# Interface mutations in a minibinder against a pRiA4b Orf3-like protein

The starting design is a 73-residue helical minibinder, modelled against the loops and strands of a plasmid pRiA4b Orf3-like domain-containing protein from Betaproteobacteria. All structures and outcomes are computed predictions; binding has not been measured.

Target sequence: MATSVNSVFVFKVALKHQKRIWRKIAIRGDQTLATLHNAIFVAFDRDDHHLYSFYFSSRPTSTSRNRLAGALRYGCPYSETDDRADITRVDSLPLNLKGRFEYLFDYGDEWWHEITLEEIHPPQKDVKYPLVIASGGDSPAQYPDAEDF

Starting design: LSEKKKEVLKKLIEIVGAKNKDELLDMMGPFSVEEILNIGNKYAEEELLKKFKRNGVSDEKLEEIKKLYKELR

The predicted pose of the binder on its target:
Amino acid sequence: MATSVNSVFVFKVALKHQKRIWRKIAIRGDQTLATLHNAIFVAFDRDDHHLYSFYFSSRPTSTSRNRLAGALRYGCPYSETDDRADITRVDSLPLNLKGRFEYLFDYGDEWWHEITLEEIHPPQKDVKYPLVIASGGDSPAQYPDAEDF
Amino acid sequence: LSEKKKEVLKKLIEIVGAKNKDELLDMMGPFSVEEILNIGNKYAEEELLKKFKRNGVSDEKLEEIKKLYKELR
């Protein structure tokens, strides 16, 4: 259920396969999933842009590919079959407090993230959103196989 | 699917060495059939080729796939 105007949503974004690595991102409800994508991209120190999608499934903590069947999917405007992340507001999502969904970055390397809506609160005066408000663990390199010894 | 797209799908299955359509889809992970066959976006094609290569498709066969995608456009 969407909250009232001017709400800030706090998302904990964790790497699905390394859950000790996470970022908490505060974003306004009237900002888009594309804005959230960019905040995650920056928060995990990524350098090269790739395709991305958000998935709202019934089993967001599962590793089974079957979980994606029938899931609501929002993605880049280049995907003809997806709802568009760049026009989908955070406050329009089918998401309750403590609800979970997924973010996929890079369809080739498949960086999966689990995202939990942890808080909804009013915006703070003179604070610009989105904003990283807490972090756990160091970000892995975007291309770990390309690193020298 | 159009007849041309069905032909392209059959050729893709052969080129990558997949048993059938289902195995191709499993190989391609988050890509839908429509995305695998829709080459209107050069950025999407780059991601597709990267995925094929990650799954062991040789550079020679990647060039075959590029030619096939060009014919589809």
């Amino acid at each position: 259920m969407a909250t009232s105007v001017n709400s800030v949503f706090v998302f904990k974004v964790a790497l699905k396969h390394q859950k000790r690595i996470w970022r908490k991102i505060a974003i306004r409800g009237d900002q888009t999933l594309a804005t959230l994508h960019n905040a995650i991209f920056v928060a995990f120190d990524r350098d090269d842009h790739h395709l991305y999608s958000f998935y709202f499934s019934s089993r967001p903590t599962s590793t089974s590919r079957n979980r994606l069947a029938g899931a609501l999917r929002y993605g880049c405007p280049y995907s003809e079959t997806d709802d568009r992340a760049d026009i989908t507001r955070v406050d329009s999502l089918p998401l309750n407090l403590k609800g979970r969904f997924e973010y996929l970055f890079d369809y080739g390397d498949e960086w999966w993230h689990e995202i939990t809506l942890e808080e909804i609160h009013p915006p703070q005066k003179d604070v610009k959103y989105p904003l990283v408000i807490a972090s756990g663990g160091d970000s892995p390199a975007q291309y770990p196989d390309a690193e020298d010894f | 699917l159009s007849e041309k797209k069905k032909e392209v799908l059959k050729k893709l299955i052969e080129i990558v060495g997949a048993k059938n359509k289902d195995e191709l889809l499993d190989m391609m992970g988050p890509f839908s059939v429509e995305e695998i066959l829709n080459i209107g976006n050069k950025y999407a094609e780059e991601e597709l080729l990267k995925k094929f290569k990650r799954n062991g498709v040789s550079d020679e066969k990647l060039e075959e796939i590029k030619k096939l995608y060009k014919e589809l456009r």

The binder loop carrying P30 and F31 rests on target L51, L104 and Y107. Binder helix 3 runs beside the target's Y78–T81 loop and forms a salt bridge with its R73. Helix 4 spans two other target loops, H49–L51 and the acidic D106–E110. Each step mutates the best design so far.

## Helices 3 and 4 and the binder loop

Step 1 makes Y43Q in helix 4, where the tyrosine lies against target H50 and hydrogen-bonds to the backbone of H49 and H50. Set against the starting design, the variant is predicted to bind about equally well, and it is not kept. Glutamine makes no lasting contact, which suggests that the tyrosine's hydrogen bonds bring little net benefit.

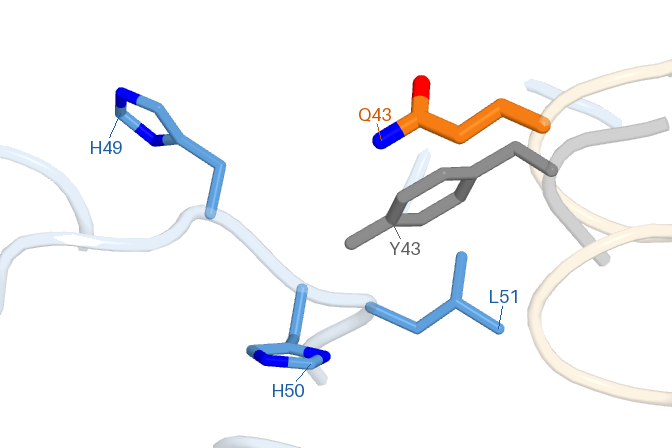
Y43Q beside target H49, H50 and L51, with the old side chain gray, the new one orange and target residues blue. Here and below, any dashes link polar atoms that lie close in one sampled model; the discussion ignores those that don't recur across predictions.

Step 2 is F31L/E47L. The loop residue F31 contacts target L51 and Y107, while E47 in helix 4 hydrogen-bonds to target H50 and the L51 backbone. The predicted verdict is destabilizing for binding, and the pair is dropped. The model cannot place this variant reliably, and the loss of either the ring or the hydrogen bonds could be responsible.

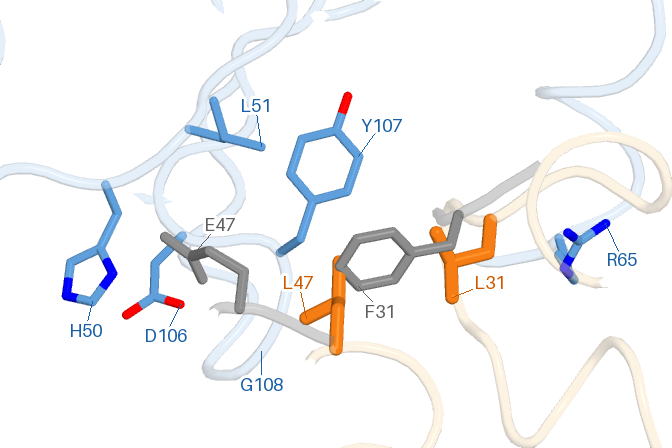
F31L/E47L with target H50, L51, R65, D106, Y107 and G108.

Step 3, E34L/N38K, alters helix 3, where E34 touches target T81 and N38 hydrogen-bonds to target E80. In predicted binding, the pair makes the binder inferior to the starting design, which stays. No dependable binding mode emerges. This polar target loop may need the original partners, but the two effects cannot be separated.

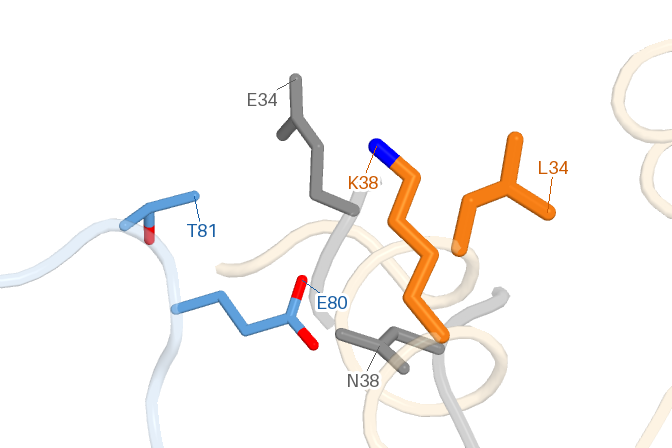
E34L/N38K, laid onto the earlier design's pose, near target E80 and T81.

Step 4 makes K50R/K51V in helix 4. K50 forms salt bridges with target D106 and D109, while K51 pairs with target E110 and hydrogen-bonds to the backbone of Y107 and G108. The computed result is an improvement, and both mutations carry forward. R50 keeps the salt bridges and adds a hydrogen bond to target H50, and V51 rests against target Y107, although binder R54 loses its salt bridge to D109. Arginine's broader hydrogen bonding and valine's nonpolar contact may each contribute.

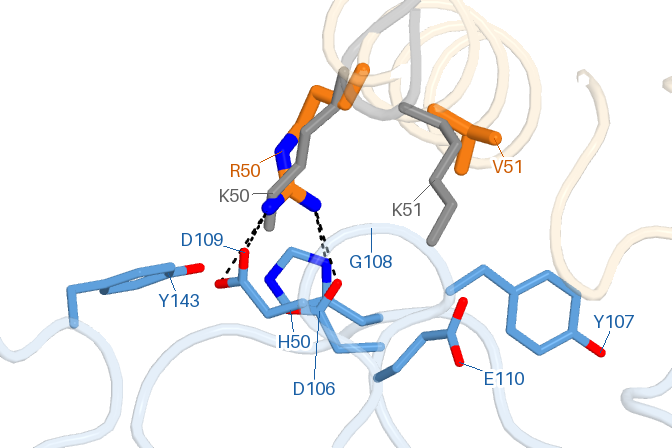
K50R/K51V with target H50, D106–E110 and Y143.

Step 5, Y43K/E47W, replaces the helix 4 residues that hydrogen-bond to the target's H49–L51 loop; E47 by now also contacts target Y107. Set against the best design so far, the variant is predicted to be a much weaker binder and is discarded. Its placement is uncertain. Tryptophan may crowd a site suited to a carboxylate, though lysine could share the blame.

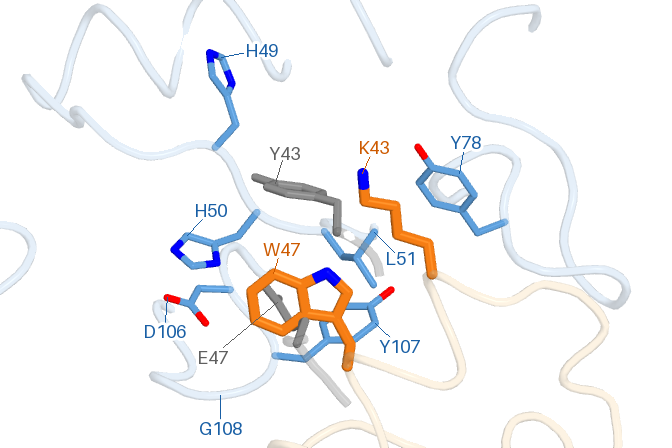
Y43K/E47W with target H49–L51, Y78 and D106–G108.

Step 6, Y43M, removes the tyrosine that lies against target H49 and H50 and bonds to their backbone. The mutation is predicted to stabilize binding and is kept. Methionine still contacts both histidines, without the hydrogen bonds. Since glutamine loses the contact and only matches tyrosine, a flexible nonpolar chain plausibly fits this surface better than either.

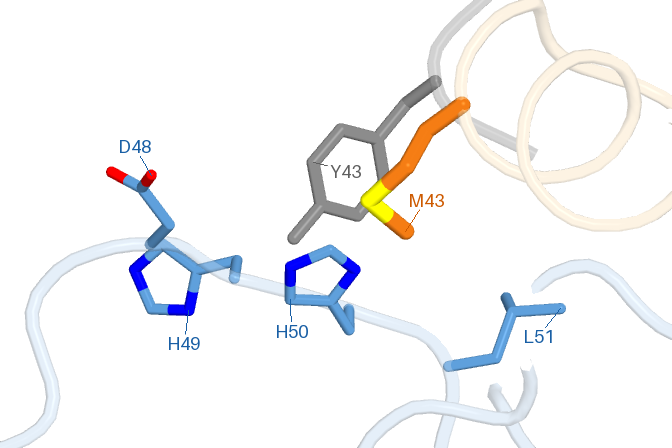
Y43M with target D48, H49, H50 and L51.

## The binder loop and neighboring helix 3

Step 7, G29F, replaces a loop glycine that has no persistent contact with the target. In modelled binding, the mutation makes the binder superior to the best design so far, and it carries forward. The new ring lies against target R65, L68 and W112, probably burying a largely nonpolar patch that glycine leaves uncovered.

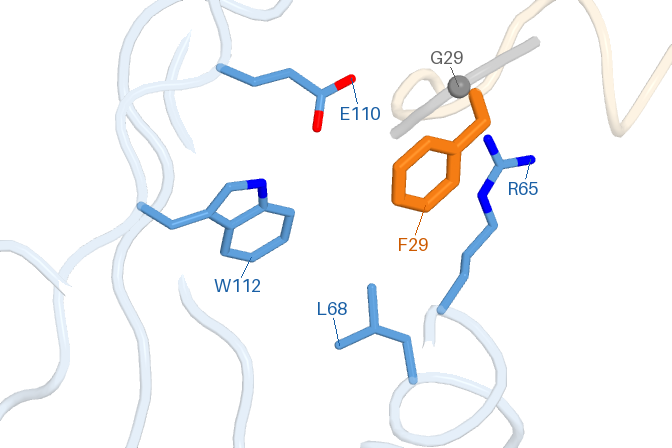
G29F with target R65, L68, E110 and W112.

Step 8, E34A, shortens the helix 3 residue that rests on target T81. The prediction is a setback, so glutamate stays. Alanine only grazes target S79 and T81, and seems to lack the reach and polarity to engage them.

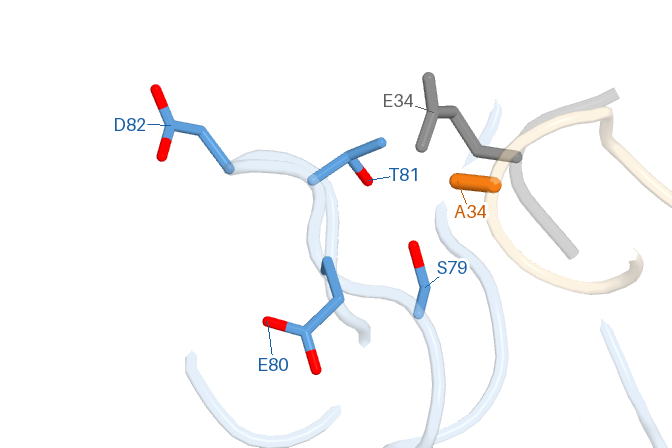
E34A with target S79, E80, T81 and D82.

Step 9, S32W, changes a loop serine that lightly brushes target R73. The variant is expected to bind far more weakly than the best design so far and is dropped. With no trustworthy bound structure, contacts cannot explain the loss, although there may be too little room for an indole ring.

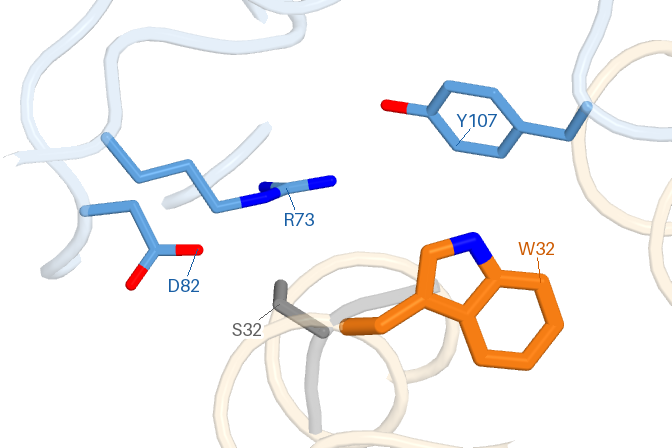
S32W, laid onto the earlier design's pose, near target R73, D82 and Y107.

Step 10, F31W, enlarges the loop residue that sits against target L51 and Y107. The computed verdict is strongly destabilizing for binding, and F31 remains. Tryptophan reaches the same partners, but binder E34, M43 and E47 lose packing against target T81, H49 and D106, respectively. The larger ring may shift the rest of the interface out of position.

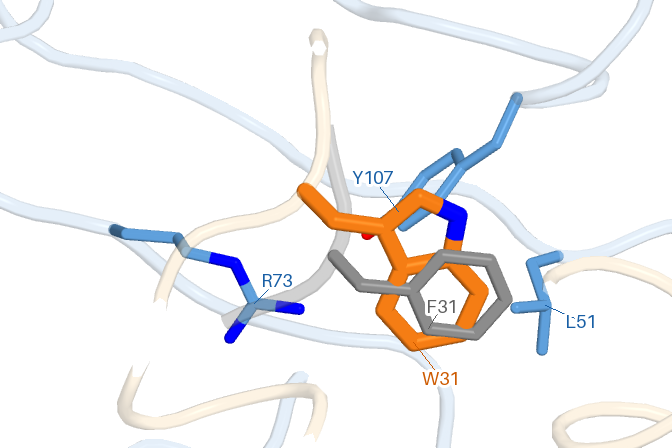
F31W with target L51, R73 and Y107.

Step 11, F31L, puts a smaller side chain at the same contact with target L51 and Y107. For predicted binding, this leaves the binder far inferior to the best design so far, and it is set aside. Leucine touches Y107 but not L51, and binder P30 and E35 lose contacts with Y107. Taken with step 10, this suggests a site closely matched to phenylalanine's size and shape.

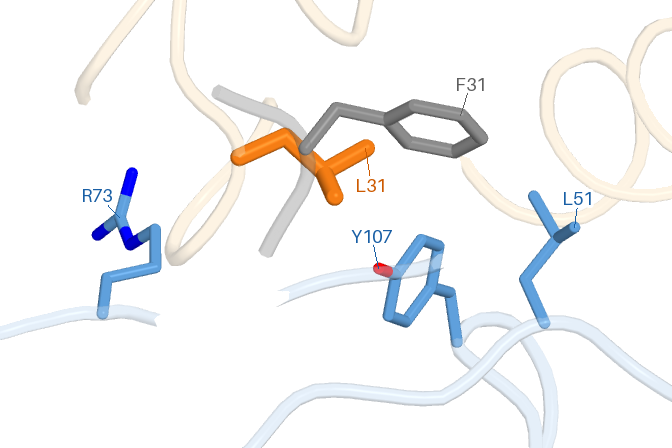
F31L with target L51, R73 and Y107.

## Helices 2, 3 and 4

Step 12 makes E47D in helix 4. The glutamate hydrogen-bonds to target H50 and the backbone of L51 and Y107, while pressing against the like-charged D106. The modelled outcome is an improvement, and D47 is kept. Aspartate retains the bonds to H50 and L51, gives up Y107, and stays near D106 without packing against it. Elsewhere, binder E34 gains hydrogen bonds to target S79 and the T81 backbone, and binder N41 bonds to target Y78. The shorter acid may let helix 3 settle more favorably.

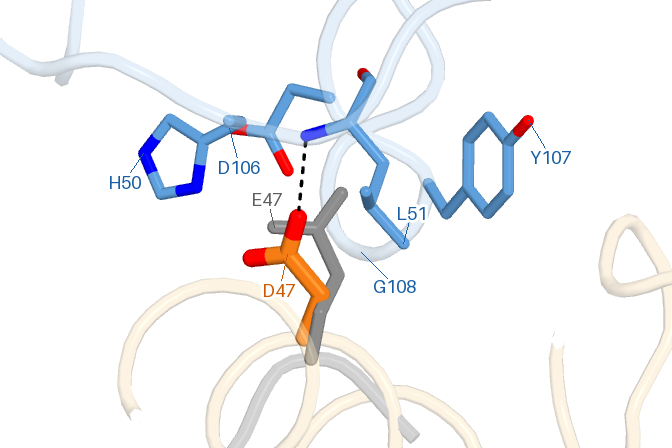
E47D with target H50, L51, D106, Y107 and G108.

Step 13 is D26W/R50K. D26 in helix 2 forms a salt bridge with target R65, while R50 engages target H50, D106, G108 and D109. Compared with the best design so far, the variant is a weaker predicted binder and is not kept. W26 contacts R65 without the charge pairing, K50 lacks the links to H50 and D106, and binder E34 loses its hydrogen bonds. Either mutation could account for the decline.

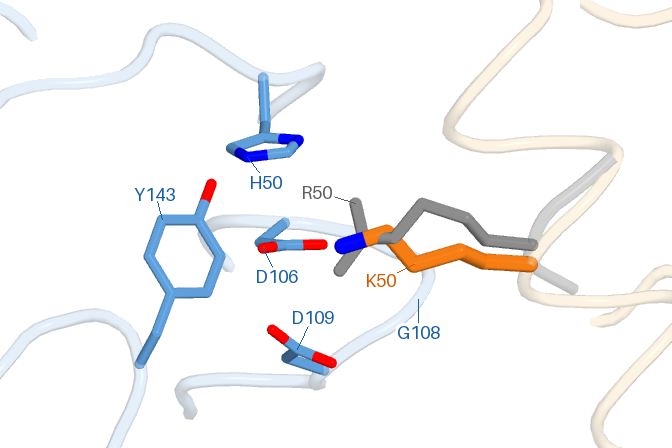
R50K with target H50, D106, G108, D109 and Y143.

Step 14 makes D26W alone, again replacing the acidic partner of target R65. The predicted effect on binding is destabilizing, so D26 stays. Tryptophan lies against R65 and hydrogen-bonds to it through its own backbone, and binder E34 again loses its hydrogen bonds. Packing seems a poor substitute for the salt bridge. Because D26W is harmful by itself, the cost of R50K, if any, remains unknown.

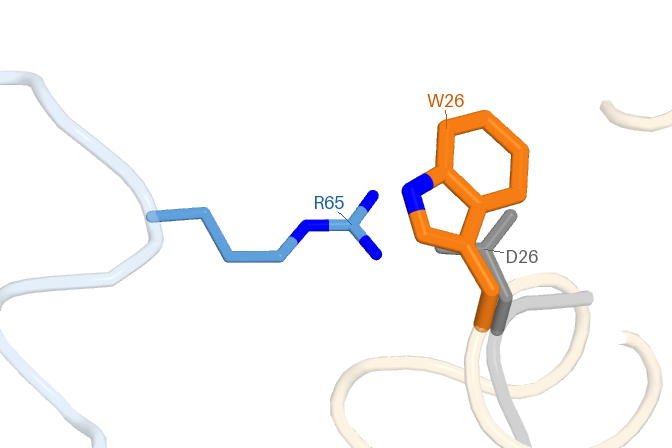
D26W with target R65.

Step 15, E34R, reverses the charge of a helix 3 glutamate that now hydrogen-bonds to target S79 and the backbone of E80 and T81. In computed binding, the result is inferior to the best design so far and is dropped. Arginine bonds to T81 and forms a salt bridge with target D82, while binder N38 loses contact with E80. The new pairing apparently does not repay the loss of the glutamate's network.

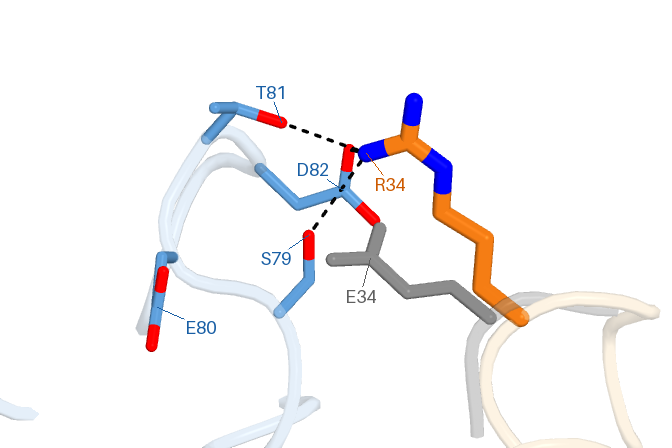
E34R with target S79, E80, T81 and D82.

Step 16, E34Y, replaces the same glutamate at the target's S79–T81 segment with an aromatic residue. The predicted outcome is a setback, and E34 is retained. Tyrosine only skims S79, and binder N38 again parts from target E80. A bulky phenol probably cannot accept hydrogen bonds from this loop as a carboxylate does.

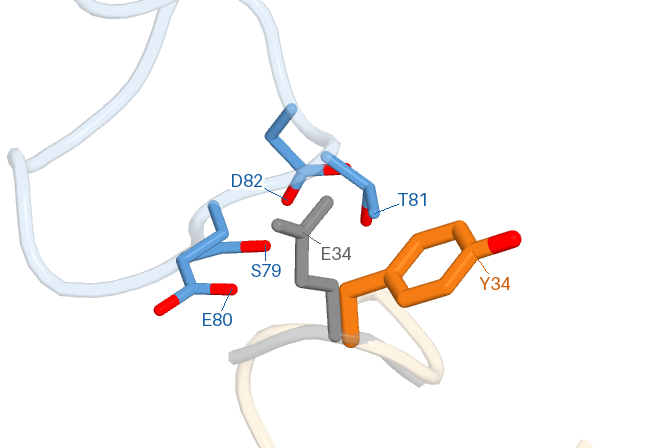
E34Y with target S79, E80, T81 and D82.

Step 17, V51K, restores the original lysine in helix 4, where valine rests against target Y107. Set against the best design so far, the variant is predicted to bind more weakly, so V51 stays. Lysine regains the salt bridge with target E110, but the Y107 packing disappears, as do hydrogen bonds from binder E34 and N41 to the target's Y78–T81 loop. Nonpolar contact seems worth more here than an ion pair, which suggests that K51V contributes to the gain in step 4.

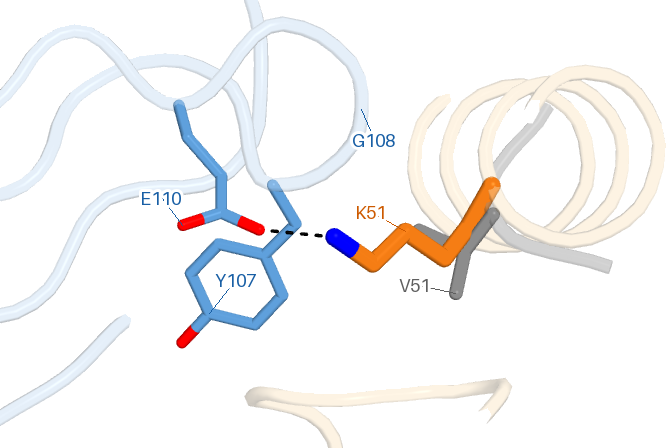
V51K with target Y107, G108 and E110.

## The whole interface

The best design overall is that of step 12, carrying G29F/Y43M/E47D/K50R/K51V. It is predicted to bind far better than the starting design, and its interface is modelled with confidence.

Final design: LSEKKKEVLKKLIEIVGAKNKDELLDMMFPFSVEEILNIGNKMAEEDLLRVFKRNGVSDEKLEEIKKLYKELR

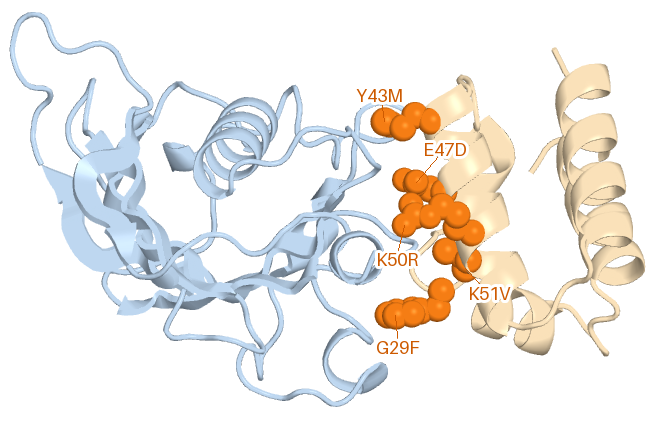
The final complex, with the target pale blue, the binder pale orange and side chains that differ from the start as orange spheres.

The predictions favor a binder with well-fitted nonpolar contacts: phenylalanine at 29 against target R65, L68 and W112, phenylalanine at 31 against L51 and Y107, methionine at 43 along H49–L51, and valine at 51 on Y107. Around these, they favor aspartate at 26 for target R65, glutamate at 34 for the S79–T81 segment, and the short aspartate at 47 for H50 and the L51 backbone. Arginine at 50 links target H50, D106 and D109, though it is never tested alone.

The predictions disfavor a larger or smaller side chain at binder position 31, tryptophan at 26 or 32, and loss of the carboxylate at 34. They also argue against adding a salt bridge, as at 34 or 51, when it displaces good hydrogen bonds or nonpolar packing.